Side-chain changes in a minibinder for a Fibrobacter PD-(D/E)XK nuclease family transposase

Target sequence: MEKVGQFSRLENLHVVSFQFFDAFRESPNYRHKVQLRNQEQRVYFERQTVTLIEVNKFLKQKEKFEGDNSRIAQWLRAIDTLNREADFSEFATDPVFKVLQNEVKLCNFSARYMRCELMKDFDEAWLKHRTACEIAKMLLEQGKLSVAEISAVTKLSEKEISEL

Starting binder, 86 residues: MALIIKVTYKDDDDDDDDDDDDDDKKKVLEITPTLNGKKVTVDELKKLAKESRKRSPILIVLMVFVIFEQYKGDKDLIFKFLKSLS

Here is the predicted structure of the unmutated complex.
Amino acid sequence: MEKVGQFSRLENLHVVSFQFFDAFRESPNYRHKVQLRNQEQRVYFERQTVTLIEVNKFLKQKEKFEGDNSRIAQWLRAIDTLNREADFSEFATDPVFKVLQNEVKLCNFSARYMRCELMKDFDEAWLKHRTACEIAKMLLEQGKLSVAEISAVTKLSEKEISEL
Amino acid sequence: MALIIKVTYKDDDDDDDDDDDDDDKKKVLEITPTLNGKKVTVDELKKLAKESRKRSPILIVLMVFVIFEQYKGDKDLIFKFLKSLS
């Protein structure tokens, strides 16, 4: 419960939600101001603003919003341009967007590098090999099978098993 | 997937404030990012961006980081951004 009547400065709340789904599929708009209202349509909390941004709706319909020169539309276009790795020069004159470009480079490795790292984790042959090694370790710890028997079950070489 | 930015601030006070020399620097914009309803740090967002297979969520997360880290001391820029959403 907020204190009222203390002659302190009133607190403002802005909630901005970037959503990758269409909450209002029937609406032609991608930006929605949401307010709590009573049955007489009067706003209950005037200092509280909730804004929903339907990112996918904007990006799927870029031509429709081509005349929208708002700052949020500029952000969404800049993000889309960076995501597509397209020419960013029109945005790079703005210091904020230049910082965004640099942060994307630092955090989001090139598609080639990231693909290599992800493929290493999801390579079926590599995953099967790692699983086989884990099984061999368990069988070695039990001490009931010879190295040759463990090799036959896991399909690992006896050398690979010895290096576990 | 939803990224939510909660921004809390107090209106400017016209009165001259004689509290402390250091306390007038504590006029604070509080910004709290959440991902799918969960509070997240900037370092967690960077890690998620680095590990993501999809570029669009990564870039949106980085937009939050850029706004919060580079311009959090620039209240005019932050308020212009918020105003553009209305």

The site combines target strands, including Leu10 to Gln19, with a largely nonpolar helical surface around Trp75, Ile79 and Leu100. All structures and binding effects are computational estimates, untested by experiment.

Round 1 applies p.Lys50Leu/p.Ser52Tyr/p.Met63Arg to the starting binder, whose position on the target is uncertain, leaving the original contacts unknown. The target is predicted to be engaged about as well as before. The placement remains unresolved, and the starting design stays.

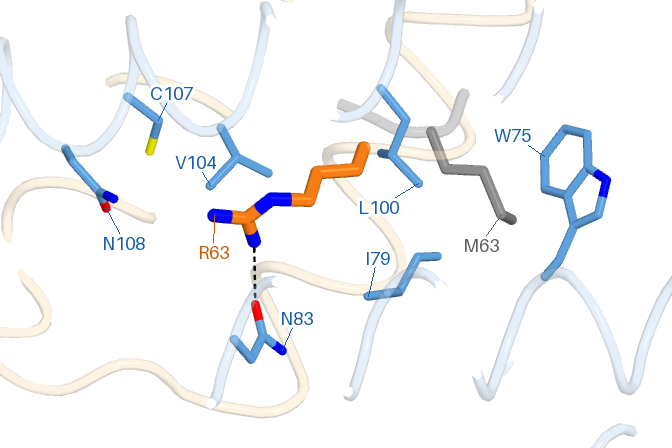
Binder change p.Met63Arg with target Trp75, Ile79 and Leu100; close-ups show old side chains gray, new ones orange and target residues blue. In every panel, a dashed line is a polar contact in that particular model; the discussion ignores those that don't recur across predictions.

Round 2 tries p.Lys27Leu/p.Arg55Tyr/p.Leu59Phe, again without known contacts. The modeled hold on the target is essentially unchanged. The added aromatics yield no reliable placement, and the set is dropped.

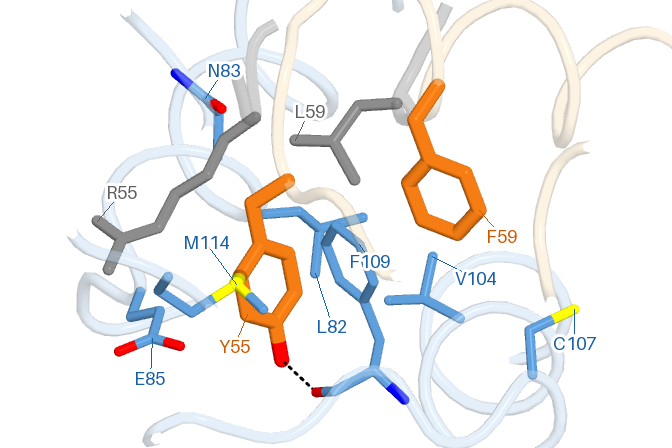
Binder changes p.Arg55Tyr/p.Leu59Phe with target Leu82, Asn83 and Phe109.

Round 3 introduces p.Val7Asn/p.Met63Phe in the first strand and second helix, where partners are still undefined. The variant is predicted to associate less readily and is discarded. No contacts explain this, although asparagine generally suits strands less than valine does.

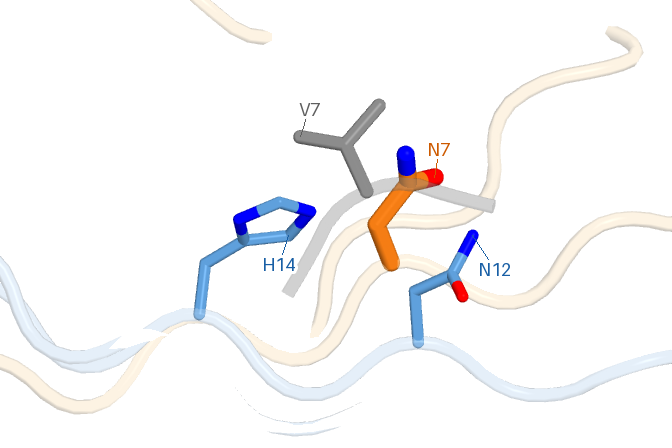
Binder change p.Val7Asn with target Asn12 and His14.

Round 4 makes p.Leu3Val/p.Asp12Ala/p.Leu62Pro/p.Leu82Gln in the same unplaced binder. The computed effect on binding is negative, so the starting design remains. Docking is still uncertain, but proline may disrupt the binder's second helix.

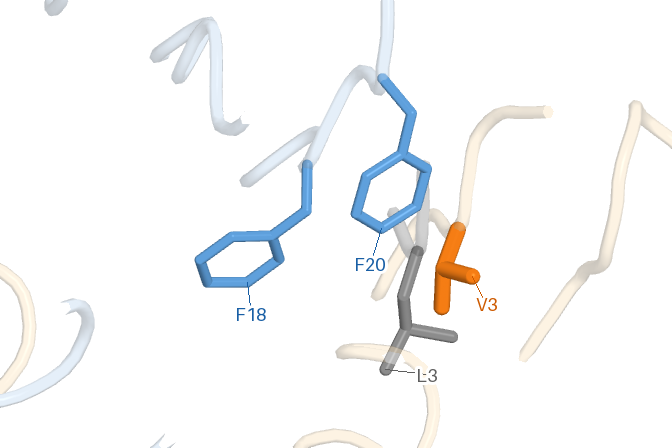
Binder change p.Leu3Val with target Phe18 and Phe20, the old binder superimposed on the new pose.

Round 5 tests p.Lys50Leu/p.Lys54Asn/p.Ser56His, spanning the first helix, a loop and the second helix, with no established partners. Judged against the starting design, it improves predicted binding and is carried forward. A defined complex emerges: His56 lies against target Leu59 and Ile79 and hydrogen-bonds to Asp80 and Asn83. Leu50 meets target Met114, and Asn54 grazes target Asn83. Histidine plausibly suits this mixed polar and nonpolar patch, though its contribution is not isolated.

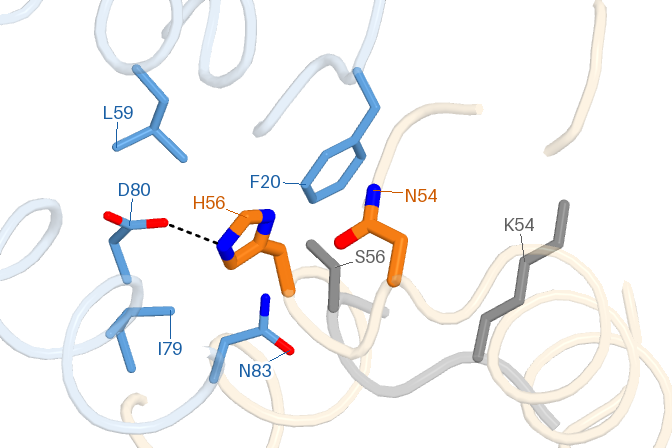
Binder changes p.Lys54Asn/p.Ser56His with target Ile79, Asp80 and Asn83.

Round 6 makes p.Asp43Glu/p.Leu59Val/p.Ile60Val. Asp43 brushes target Met114, Leu59 contacts target Ile79, Leu82, Asn83 and Val104, and Ile60 contacts target Phe18, Phe20 and Ile79. The target is predicted to be engaged less well than by the best design so far, which stays. Val60 keeps its partners, but Val59 loses target Leu82 and Asn83, and Glu43 has none. Shorter side chains probably underfill this surface.

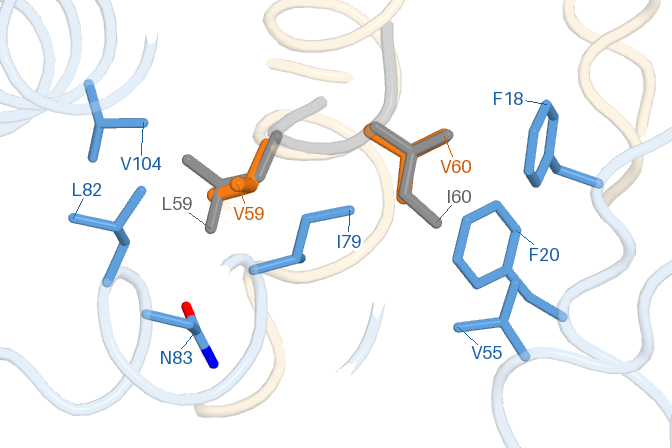
Binder changes p.Leu59Val/p.Ile60Val with target Phe18, Ile79 and Leu82.

Round 7 tries p.Ile5Phe/p.Leu45Asn/p.Leu50Ile. Ile5 pairs its backbone with target Val16 and rests on Phe18; binder Leu45 has no lasting partner, and Leu50 meets target Met114. The modeled hold loosens, and the set is dropped. Phe5 preserves both interactions, but Ile50 loses its contact and the binder shifts. Asn45 may weaken the first helix.

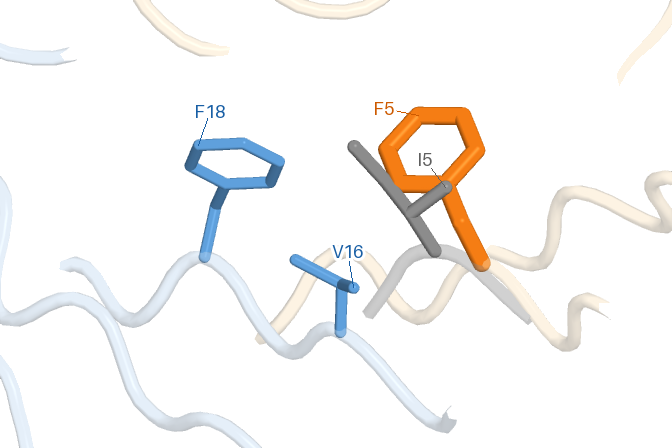
Binder change p.Ile5Phe with target Val16 and Phe18.

Round 8 introduces p.Tyr9Asp/p.Pro33Arg/p.Ile60Val. Tyr9 hydrogen-bonds to target Asn12 and His14, Pro33 touches target Met119, and Ile60 sits by target Phe18, Phe20 and Ile79. The variant is predicted to associate less readily and is discarded. Its placement becomes uncertain. Val60 was compatible with docking in round 6, suggesting that the other changes contribute.

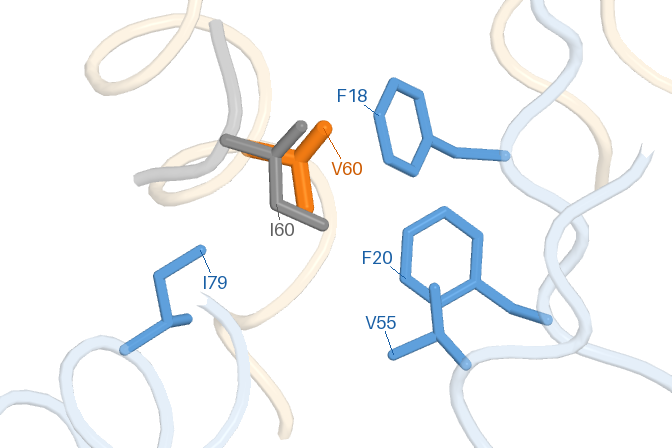
Binder change p.Ile60Val with target Phe18, Phe20 and Ile79.

Round 9 makes p.Asp43Lys/p.Asn54Asp, at residues that only skim target Met114 and Asn83, respectively. The computed effect on binding is positive, and both are kept. Lys43 has no persistent partner, and Asp54 still skims target Asn83. Binder Asp11 gains backbone pairing with target Leu10, while binder His56 loses its hydrogen bond to target Asn83. These contacts offer no clear explanation.

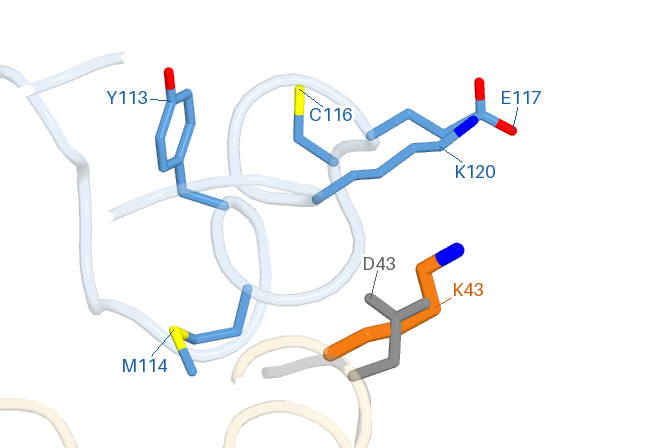
Binder change p.Asp43Lys with target Met114 and Glu117.

Round 10 tests p.Ile4Thr/p.Val66Asn. Ile4 lightly touches target Val15 to Ser17, and Val66 contacts target Val99, Leu100 and Glu103. Judged against the best design so far, predicted binding hardly changes, and neither is kept. Thr4 hydrogen-bonds to target Ser17, while Asn66 loses target Leu100, so a polar gain may offset lost packing.

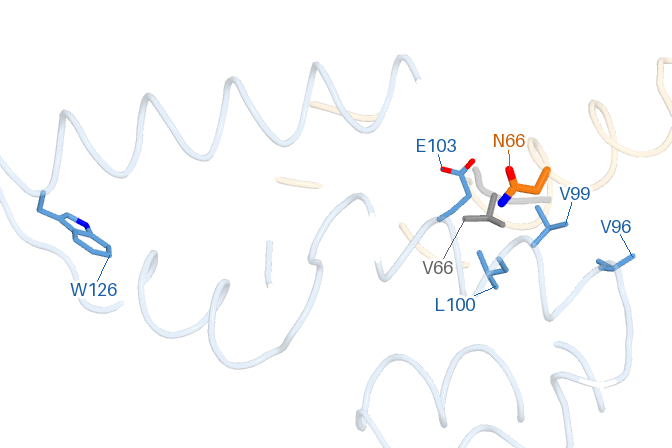
Binder change p.Val66Asn with target Val99, Leu100 and Glu103.

Round 11 combines p.Leu3Phe/p.Ile4Thr/p.Lys25Asp/p.Pro57Ala. Leu3 pairs its backbone with target Phe18 and, like Pro57, contacts target Phe20. Ile4 skims the target strand, and Lys25 has no stable partner. The target is predicted to be engaged better, and all four are retained. Phe3 now rests on target Phe18, Thr4 again bonds to target Ser17, and Ala57 still meets target Phe20. A better-matched strand edge is a plausible reason, though the credit cannot be divided.

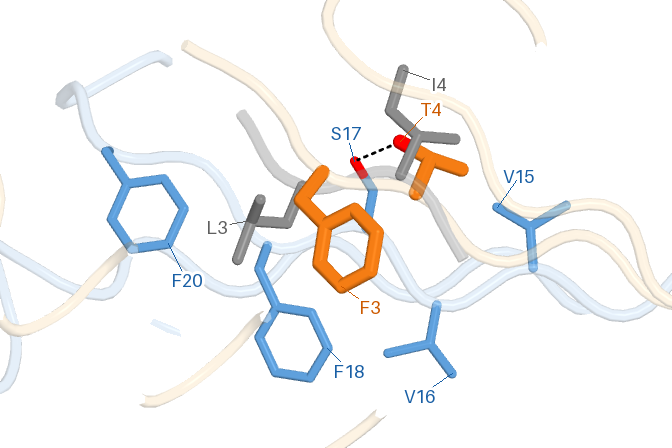
Binder changes p.Leu3Phe/p.Ile4Thr with target Ser17, Phe18 and Phe20.

Round 12 tries p.Leu50Val/p.Ala57Ile/p.Gln70Val. Leu50 now only grazes target Met114, while Ala57 and Gln70 contact target Phe20 and Val99, respectively. The modeled hold is about the same, and the best design so far stays. Ile57 keeps its partner, Val70 nearly loses its own, and Val50 brushes target Cys107 and Arg115. These positions appear to tolerate some variation.

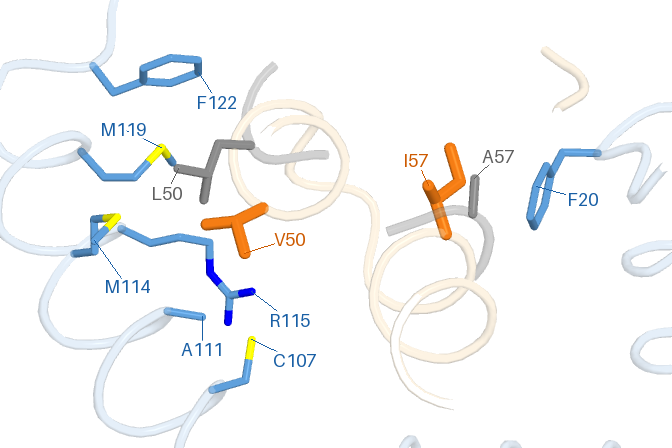
Binder changes p.Leu50Val/p.Ala57Ile with target Phe20, Cys107 and Arg115.

Round 13 introduces p.Asp11Ser/p.Phe65Trp/p.Lys83Leu. Asp11 forms a salt bridge with target Arg47, Phe65 lacks a steady partner, and Lys83 lies against target His14. The variant is predicted to associate more readily and is carried forward. Ser11 pairs its backbone with target Leu10 and hydrogen-bonds to Asn12 and Arg47, while binder Asp13 takes over the salt bridge. Trp65 reaches target Glu103, and Leu83 only grazes target His14. The richer polar network and larger ring may both help.

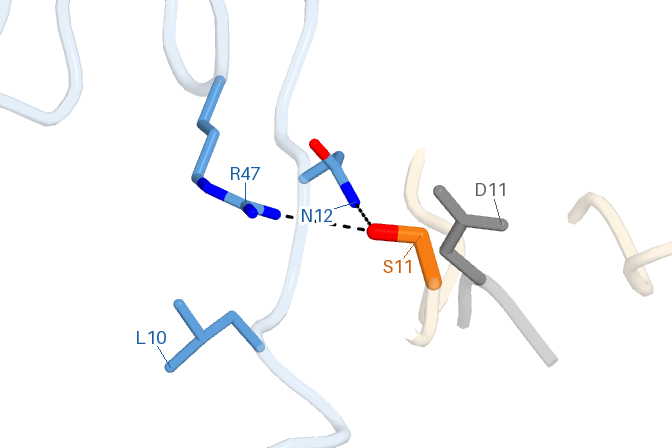
Binder change p.Asp11Ser with target Leu10, Asn12 and Arg47.

Round 14 makes p.Asp14Pro/p.Gln70Lys/p.Leu82Val. Asp14 has no lasting partner, Gln70 contacts target Val99, and Leu82 brushes target Val16. The computed effect on binding is negative, and the set is dropped. Lys70 gains a salt bridge to target Glu103 and Val82 rests on target Val16, but binder Phe3, Leu50 and Leu62 lose contacts. The new charge pair apparently fails to compensate.

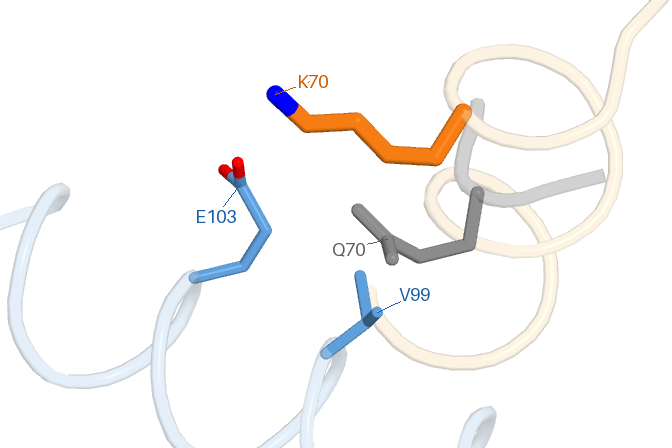
Binder change p.Gln70Lys with target Val99 and Glu103, the old binder superimposed on the new pose.

Round 15 tests p.Thr4Val/p.His56Phe/p.Ile67Met. Thr4 and His56 hydrogen-bond to target Ser17 and Asn83, respectively, and Ile67 contacts target Trp75 and Val96. Judged against the best design so far, predicted binding is greatly diminished, and the variant is discarded. No reliable placement remains, perhaps because neither valine nor phenylalanine can supply those side-chain hydrogen bonds.

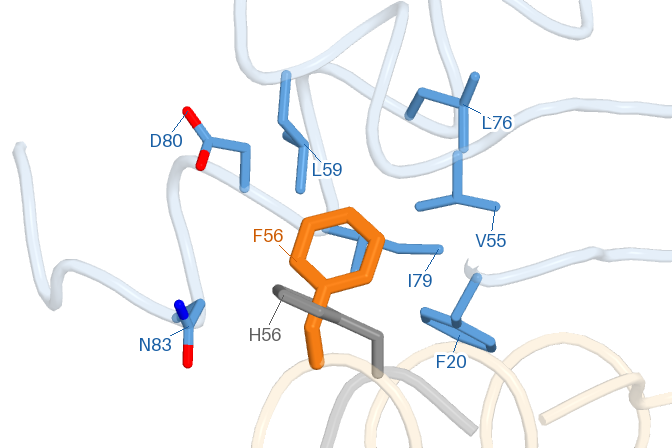
Binder change p.His56Phe with target Leu59, Asp80 and Asn83.

Round 16 tries p.Met1Phe/p.Lys10Arg/p.Gln70Leu/p.Leu85Tyr. Met1 contacts target Phe20, Lys10 lies by target Arg9 and Glu11, Gln70 meets target Val99, and Leu85 rests on target Arg71 and Ile72. The target is predicted to be engaged much less well, and nothing is kept. Phe1 and Leu70 retain their partners, Arg10 still faces a like charge, and Tyr85 moves to target Arg31. The binder shifts and loses its bonds to target Arg47, possibly because tyrosine fits the leucine's place poorly.

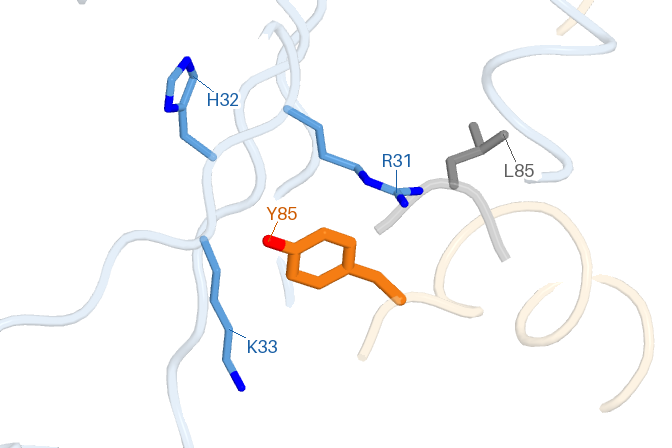
Binder change p.Leu85Tyr with target Arg31 and Lys33, the old binder superimposed on the new pose.

Round 17 introduces p.Asp54Ala/p.Arg55Gln/p.Ala57Tyr/p.Leu85Met. Asp54 skims target Phe20 and Asn56, while Arg55 hydrogen-bonds to target Asn83 and lies against Phe109. Ala57 meets target Phe20, and Leu85 target Arg71 and Ile72. The modeled hold loosens greatly, and the set is dropped. Ala54 loses contact, Tyr57 keeps its partner, and Met85 meets target Val16, Ile72 and Trp75. Gln55 only brushes target Asn83, so losing arginine's reach is a likely contributor.

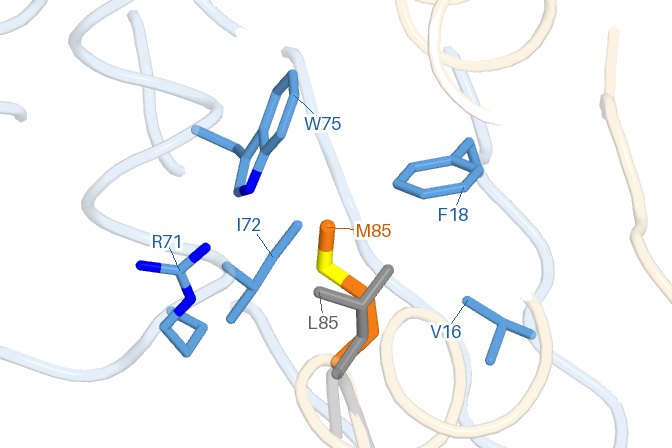
Binder change p.Leu85Met with target Val16, Ile72 and Trp75.

Round 18 makes p.Phe3Met/p.Asp15Glu/p.Met63Tyr. Phe3 rests on target Phe18, Asp15 has no stable partner, and Met63 sits among target Trp75, Ile79 and Leu100. The variant is predicted to associate far less readily and is discarded. Met3 keeps only backbone pairing. Tyr63 hydrogen-bonds to target Trp75 and reaches Phe97 but loses Ile79. The binder shifts and its Arg55 loses the bonds to target Asn83, suggesting that the rigid ring displaces the helix.

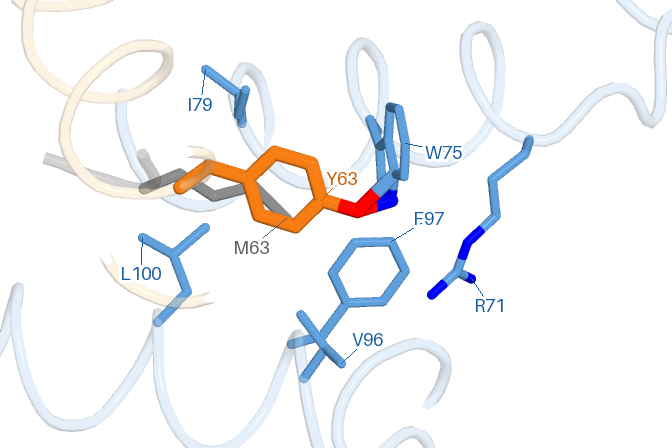
Binder change p.Met63Tyr with target Trp75, Phe97 and Leu100.

The best design overall comes from round 13 and includes the changes from rounds 5, 9 and 11. It is predicted to bind far better than the starting design, with a confidently modeled interface.

Final binder: MAFTIKVTYKSDDDDDDDDDDDDDDKKVLEITPTLNGKKVTVKELKKLALESRDRHAILIVLMVWVIFEQYKGDKDLIFKFLLSLS

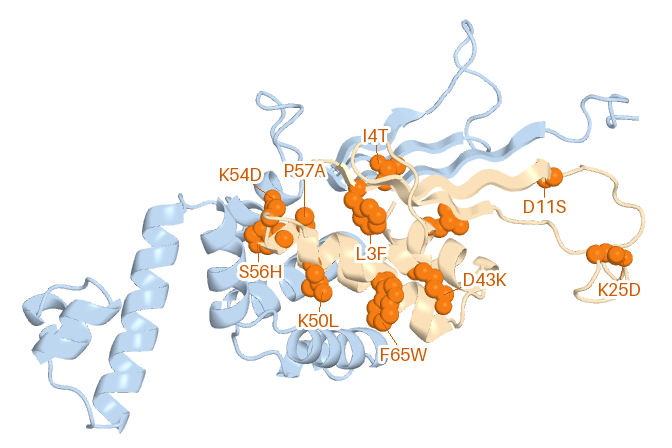
The final complex, with the target pale blue, the binder pale orange and side chains that differ from the start as orange spheres.

The predictions favor two main features, although every round combines changes and individual preferences remain inferences. The first is backbone pairing of binder residues 1 to 11 with target Leu10 to Phe20. It is supported by nonpolar Phe3 and Ile5 against target Phe18, small hydroxyl side chains at binder positions 4 and 11 for target Ser17, Asn12 and Arg47, and acidic binder Asp13 beside that arginine.

The second is a binder helix presenting nonpolar, nonaromatic Leu59, Ile60, Leu62, Met63, Val66 and Ile67 to the surface around target Trp75, Ile79 and Leu100. At its start, binder Arg55 and His56 supply hydrogen bonds to target Asn83, while Leu85 on the next helix covers target Ile72.

The predictions argue against shortening binder residues 59 and 60, removing hydrogen-bonding groups at 4 and 56, shortening Arg55, placing a ring at 63, or replacing Leu85. An added salt bridge or hydrogen bond appears to be a poor trade when established contacts are lost.